A minibinder and its variants against an SMI1/KNR4 family protein

The starting design was a helical minibinder of 66 residues, set against an SMI1/KNR4 family protein from Yersiniaceae.

Target sequence: MNTENKKLSTLIGKIHTIAKSRLAAGYEDRNGINEHQVTPCHHALTLLGGDDFAESYLPFLRNVNGFDLNGVRLFGYFDDKGDERDLRKQLADLKAFPELFPDAFNDWVLIGETDTDILIFNKKNGSYENRDRIGLDRLNESYDDIVGLLISLMPLIE

Starting binder: SDNKFLVMMMRSRAYETDDPEVFIKVAEKASKQGQYEVVRNLVKVLREFGGKFSDEAIQEIVELAQ

Here is the predicted structure of the unmutated complex.
Amino acid sequence: MNTENKKLSTLIGKIHTIAKSRLAAGYEDRNGINEHQVTPCHHALTLLGGDDFAESYLPFLRNVNGFDLNGVRLFGYFDDKGDERDLRKQLADLKAFPELFPDAFNDWVLIGETDTDILIFNKKNGSYENRDRIGLDRLNESYDDIVGLLISLMPLIE
Amino acid sequence: SDNKFLVMMMRSRAYETDDPEVFIKVAEKASKQGQYEVVRNLVKVLREFGGKFSDEAIQEIVELAQ
């Protein structure tokens, strides 16, 4: 058991605990993707963001298939790719109306949002980014991996 | 509620530009594809900007939702 897997498991364990404590309020505690979904999910993530994205995001999805807690959302992978929680649904919406997005968005995979920001994986530099929702050209923070991103989100979720 | 990400992008774009043709073009495309909820959300977003977009431009988009 390596240190990076342990950090991710600990953070996701906190996410599950928070979600479980809020079920009566209508929040959802999502399981990780099913084993039969692993191969097609890996393929889909690679198509969306390349090998680096797939290697970083797939372990997260195997432990929790995204979440929506206190206005903080990370998207997942569903059998119905038209599901609004699915990463591929978000890409399809982008393709329909490119006029609404700056050209730099072609280098980004939208993975989620908070009340004030969007969360992306930047294919050009292989990092996760938090960007201002209104001023998309304004980078708030950058993270080398999903663990760094999740750490930054925990104060917003709790 | 239903298309929060697309609405967020509409707001971001409306903040950046005062050119109504960007939004008329989006509305025309959405209407041609039968995506009238996109057109209605666009009207709602543009109205949030307190007169930045002319009544005439907004009305042109309103008519595409019908």
């Amino acid at each position: 058991m390596n240190t990076e897997n342990k950090k991710l498991s600990t953070l996701i364990g906190k996410i599950h605990t928070i979600a479980k404590s809020r079920l009566a309020a209508g929040y959802e505690d999502r399981n990780g993707i099913n084993e039969h979904q692993v191969t097609p999910c890996h393929h889909a993530l690679t198509l969306l963001g390349g090998d680096d994205f797939a290697e970083s995001y797939l372990p997260f999805l195997r432990n929790v298939n995204g979440f929506d807690l206190n206005g903080v959302r990370l998207f997942g992978y569903f059998d119905d790719k038209g599901d609004e929680r699915d990463l591929r649904k978000q890409l399809a919406d982008l393709k329909a109306f490119p006029e609404l997005f700056p050209d730099a968005f072609n280098d980004w995979v939208l993975i989620g949002e908070t009340d004030t920001d969007i969360l992306i994986f930047n294919k050009k530099n292989g990092s996760y980014e938090n960007r201002d929702r209104i001023g998309l050209d304004r980078l708030n923070e950058s993270y080398d991996d999903i663990v760094g991103l999740l750490i930054s989100l925990m104060p917003l979720i709790e | 509620s239903d298309n929060k990400f697309l609405v967020m992008m509409m707001r971001s774009r409306a903040y950046e530009t005062d050119d109504p043709e960007v939004f008329i073009k989006v509305a025309e495309k959405a209407s041609k594809q039968g995506q009238y909820e996109v057109v209605r959300n666009l009207v709602k977003v543009l109205r949030e900007f307190g007169g930045k977009f002319s009544d005439e431009a907004i009305q042109e988009i309103v008519e595409l939702a019908q």

All structures and rankings here were computed predictions, untested by experiment.

The binder's first helix made most of the contacts. Its Phe5, Leu6, Met9 and Met10 lay on a hydrophobic surface that included target Leu94, Phe97, Leu100, Phe101 and Leu110, while its Met8, Ser12 and Tyr15 reached the target loop bearing Arg133 and Ile134. From the second and third helices, binder Val26, Lys29, Ala30 and Val38 gathered around target Phe97.

The first step changed binder Leu6, which rested against target Phe97 and Leu100, to Tyr. The variant ranked lower and could not be placed reliably on the target, so Leu stayed. The ring may have been too bulky for this spot.

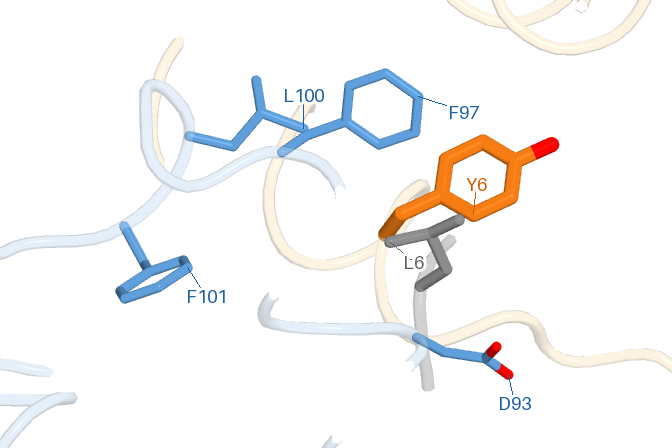
Binder Leu6 (gray) to Tyr (orange), with target Asp93, Phe97, Leu100 and Phe101 in blue. Dashes in these pictures mark polar contacts in a single prediction; a bond that most other predictions lack is treated as absent in the text.

Next came Arg13 to Lys, in the first helix, where the arginine lay against target Leu100 and hydrogen-bonded to the Glu99 backbone. This ranked higher and became the best design so far. Lys kept only the Leu100 contact, but binder Asn3 gained a hydrogen bond to target Asp93, and binder Met9 reached target Phe105. The benefit may have come from those distant adjustments.

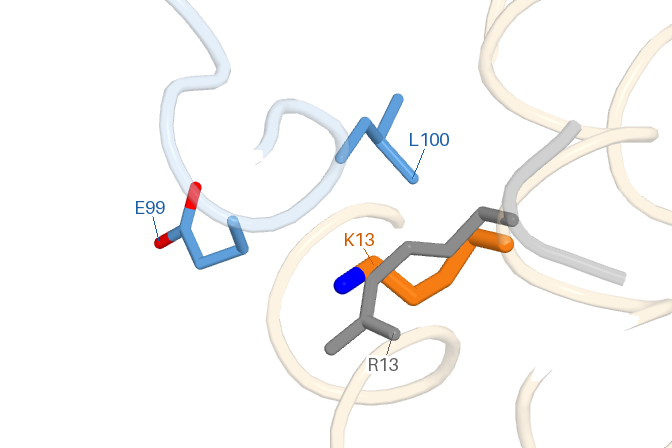
Binder Arg13 to Lys, beside target Glu99 and Leu100.

Binder Met10, another neighbour of target Leu100, was then mutated to Trp. The design ranked far lower, with no dependable binding pose. A rigid indole probably could not fit where the flexible methionine had.

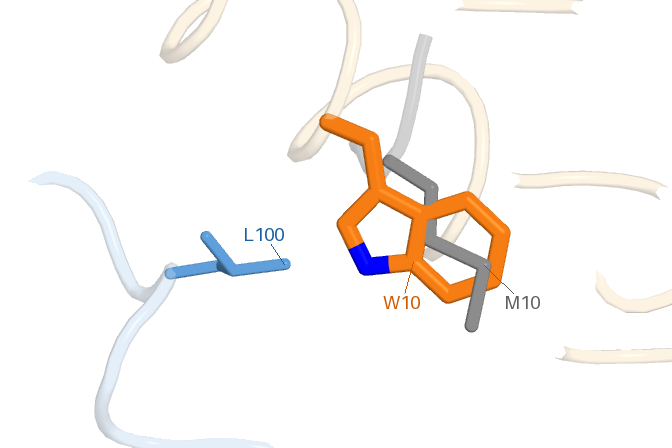
Binder Met10 to Trp, with target Leu100.

Lys13 to Met and Ala30 to Ile came together, at binder positions touching target Leu100 and Phe97 respectively. The pair ranked far lower, and its placement was uncertain. Ile may have crowded Phe97, or the charge at position 13 may have mattered; the two effects could not be separated.

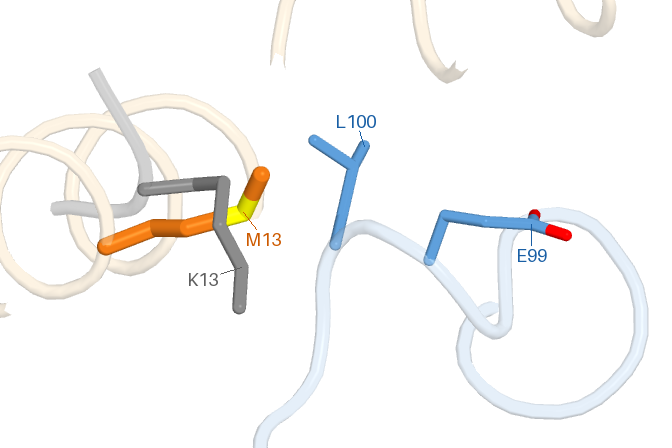
Binder Lys13 to Met, near target Glu99 and Leu100.

Another step combined Asp2 to Ser with Lys13 to Arg. Binder Asp2, in the opening loop, only grazed target Glu84, while Lys13 leaned on target Leu100. The ranking hardly moved, and neither mutation was kept. Arg regained its bond to the target Glu99 backbone as binder Asn3 lost its bond to target Asp93, perhaps an even trade.

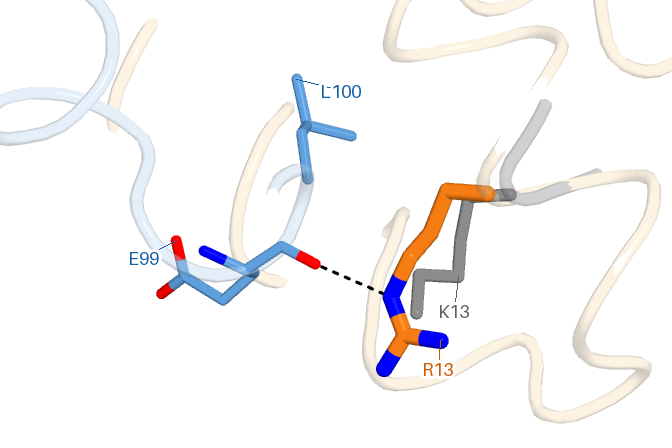
Binder Lys13 to Arg, alongside target Glu99 and Leu100.

Met8 to Asn altered a first-helix residue that lay against target Ile118 and Arg133. It ranked higher and was carried forward. Asn kept the Arg133 contact and gave up Ile118. A small polar side chain may suit this charged edge of the site, though the contacts alone did not explain the gain.

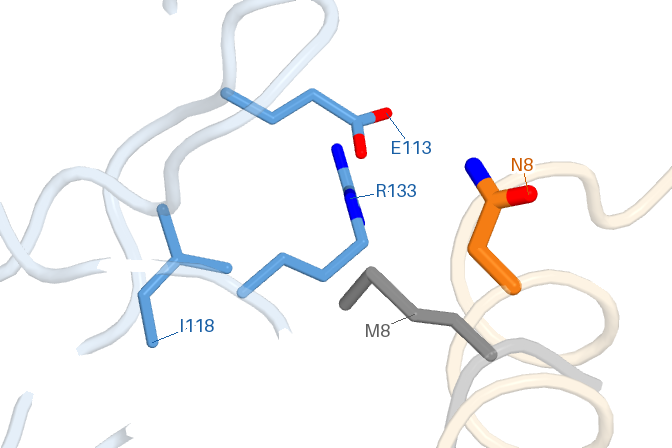
Binder Met8 to Asn, among target Glu113, Ile118 and Arg133.

Leu6 to Arg was then paired with Lys25 to His. By now binder Leu6 touched target Asp93, Phe97, Leu100 and Phe101, whereas Lys25, on the second helix, scarcely reached target Glu99. The result ranked far lower. Arg hydrogen-bonded to the Asp93 backbone and His to Glu99, but position 6 lost Leu100 and Phe101. Putting a charge among hydrophobic residues was the likelier cause, although it was not tested alone.

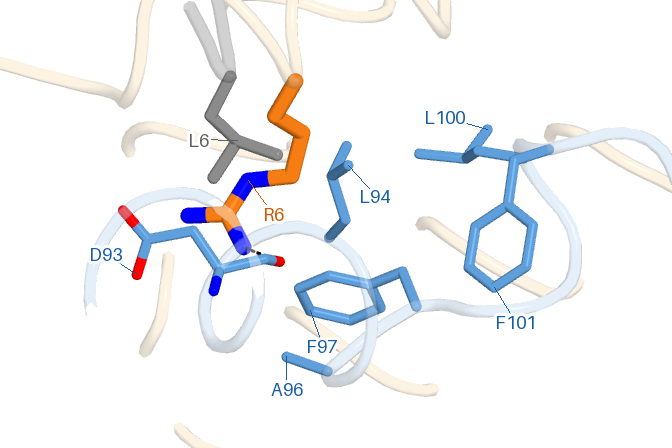
Binder Leu6 to Arg, with target Asp93, Phe97, Leu100 and Phe101.

Binder Met9, which sat against target Phe101 and Phe105, was changed to Val. This variant ranked lower. Val met target Leu94, Leu100 and Pro102 instead, suggesting that a short, branched side chain could not reach the aromatic pair.

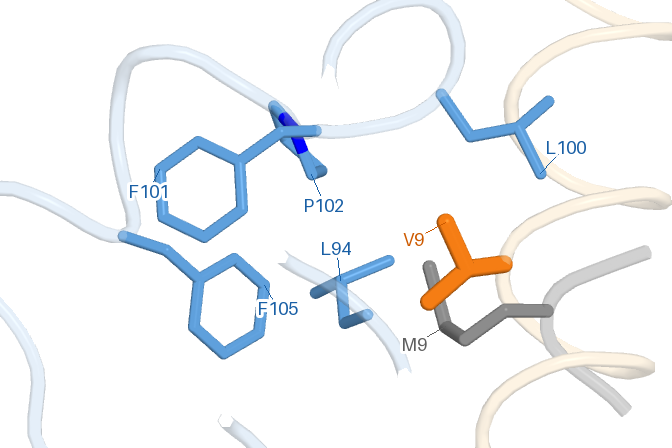
Binder Met9 to Val, amid target Leu94, Leu100, Phe101, Pro102 and Phe105.

The next mutations were Lys13 to Arg and Lys29 to Arg. The first lysine touched target Leu100; the second lay on target Phe97 and formed a salt bridge with Glu99. Together they ranked higher, giving a new best design so far. Binder Arg13 recovered the Glu99 backbone bond, and Arg29 added target Pro98 to the lysine's contacts. Binder Lys4 also gained a salt bridge to target Asp68. Several small additions may have combined.

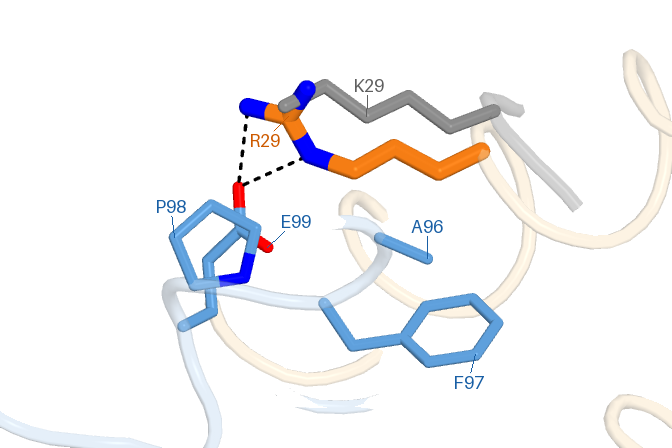
Binder Lys29 to Arg, beside target Phe97, Pro98 and Glu99.

Leu6 to Tyr recurred in this background, where the leucine contacted target Asp93, Phe97 and Phe101. It ranked far lower. Tyr lost Phe101, and binder Phe5 came away from target Phe75, as though the larger ring had disturbed the seating of the helix.

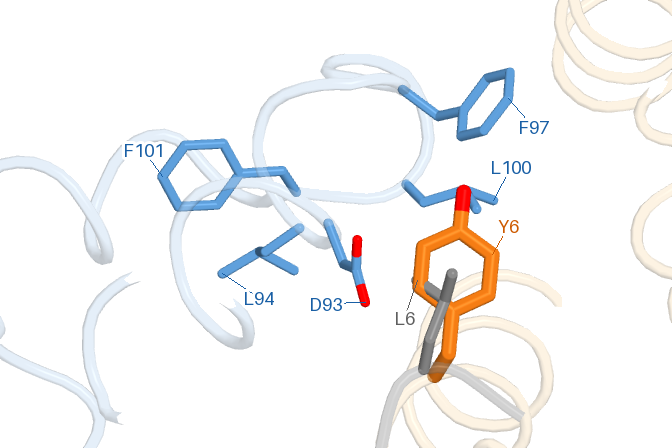
Binder Leu6 to Tyr, among target Asp93, Leu94, Phe97, Leu100 and Phe101.

Arg29 to Lys, on its own, changed the binder residue spanning target Phe97, Pro98 and Glu99. The design ranked about level, and Arg stayed. Lys lost Pro98 but preserved the salt bridge, so either positive residue seemed adequate, and Arg29 alone was unlikely to explain the earlier gain.

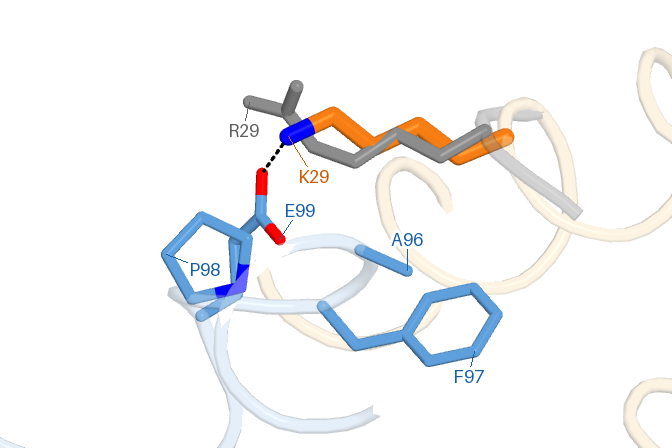
Binder Arg29 to Lys, facing target Phe97, Pro98 and Glu99.

Farther along the first helix, binder Glu16, which rested on target Ile134, became Thr. The rank was essentially unchanged, and Glu was retained. Thr only brushed Ile134, implying that this contact contributed little.

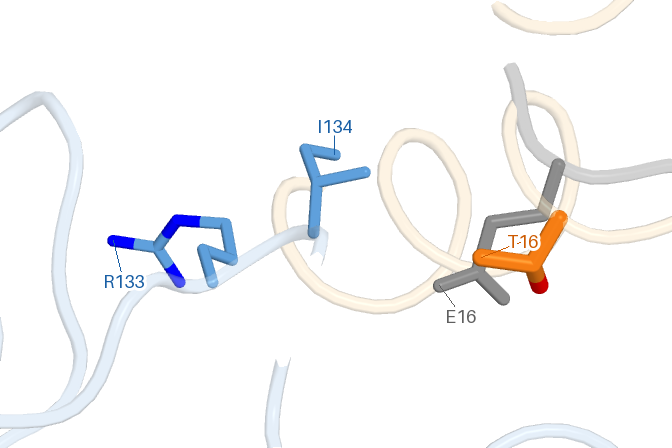
Binder Glu16 to Thr, near target Arg133 and Ile134.

Phe5 to Tyr added a hydroxyl to a binder ring surrounded by target Phe75, Phe101, Leu110, Glu113 and Ile118. The variant ranked far lower. Tyr hydrogen-bonded to target Arg73 and Glu113 but left Phe101 and Ile118, and binder Lys4 swapped target Asp68 for Glu113. Satisfying the hydroxyl apparently drew the ring out of its hydrophobic seat.

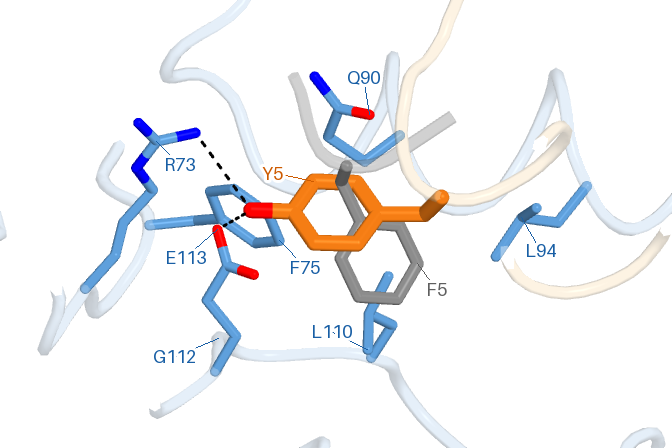
Binder Phe5 to Tyr, with target Arg73, Phe75, Gln90, Leu94, Leu110 and Glu113.

Lys4 to Gly was made together with Arg29 to Lys. Binder Lys4 had paired with target Asp68 and touched Arg73, while binder Arg29 covered target Phe97 to Glu99. This ranked about the same and was not adopted. Lys29 held the Glu99 salt bridge, and Gly made little contact. New hydrogen bonds from binder Ser1 to target Glu84, and from the binder Asn3 backbone to target Arg73, may have compensated.

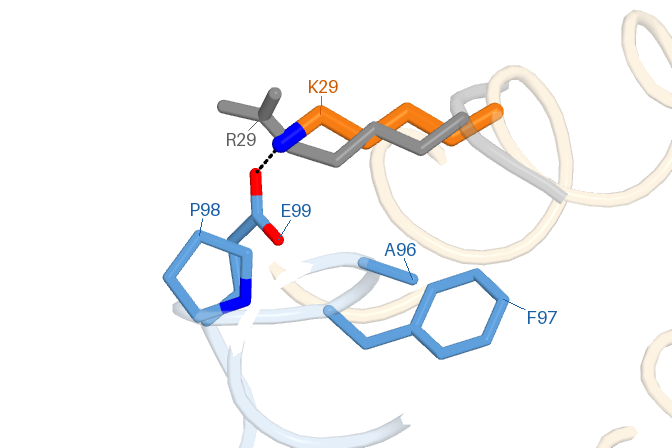
Binder Arg29 to Lys, next to target Ala96, Phe97, Pro98 and Glu99.

Asn8 to Asp and Lys25 to Asp followed. In the best design so far, Asn8 hydrogen-bonded to target Glu113 and touched Arg133, and binder Lys25 lay against target Glu99. The double mutant ranked far lower. Asp8 formed a salt bridge with Arg133 but lost Glu113, and Asp25 hardly met Glu99. Repulsion from either target glutamate was plausible, though neither mutation was isolated.

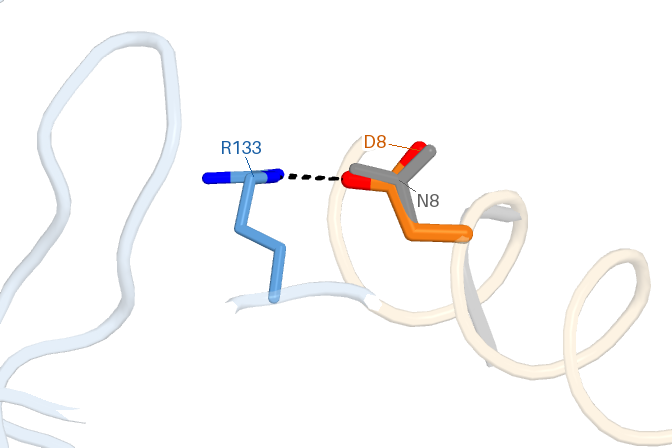
Binder Asn8 to Asp beside target Arg133, with the old binder laid onto the new pose.

Lys4 to Tyr replaced the first-helix residue that met target Asp68 and Arg73. It ranked lower, and Lys remained. Tyr lay against target Glu84 instead. Since the Gly variant had lost the same salt bridge without penalty, the cost may have come from bulk or from the lack of compensating bonds.

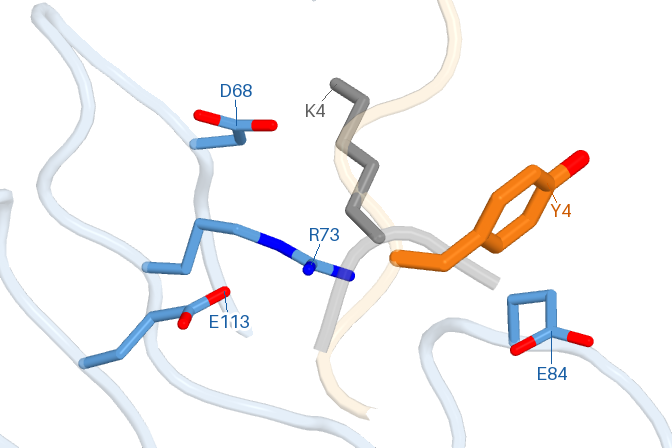
Binder Lys4 to Tyr, with target Asp68, Arg73, Glu84 and Glu113.

The best design overall came from the ninth step and ranked far higher than the start, with a confidently predicted interface. Because position 13 had returned to Arg, it differed only by Met8 to Asn and Lys29 to Arg.

Final binder: SDNKFLVNMMRSRAYETDDPEVFIKVAERASKQGQYEVVRNLVKVLREFGGKFSDEAIQEIVELAQ

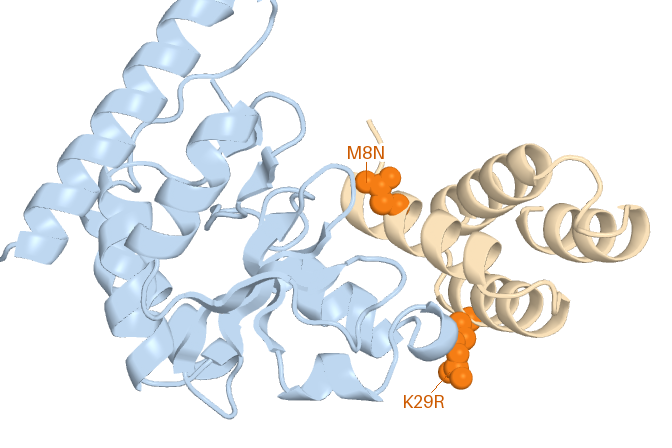
The final complex, with the target pale blue, the binder pale orange and its changed side chains, Asn8 and Arg29, as orange spheres.

For this target, the predictions favor a closely fitted hydrophobic face on the binder's first helix: Phe at 5 against target Phe75, Leu110 and Ile118, Leu at 6 against Phe97 and Phe101, a long Met at 9 reaching Phe101 and Phe105, and a flexible Met at 10 on Leu100. Around that face they favor neutral, polar Asn at binder position 8, near target Glu113 and Arg133, and Lys or Arg at 13 and 29, near target Glu99. Compact nonpolar residues at binder positions 26, 30 and 38 cover target Phe97 in the best model, though none was varied alone. Position 16 appears tolerant, and position 4 only partly so.

The predictions disfavor Tyr at binder positions 4, 5 or 6, Trp at 10 and Val at 9. Less certainly, because the evidence came from paired mutations, they also disfavor a charge at 6, extra bulk at 30 and acidic residues facing the target's glutamates. New hydrogen bonds did not make up for disturbed packing on the hydrophobic face.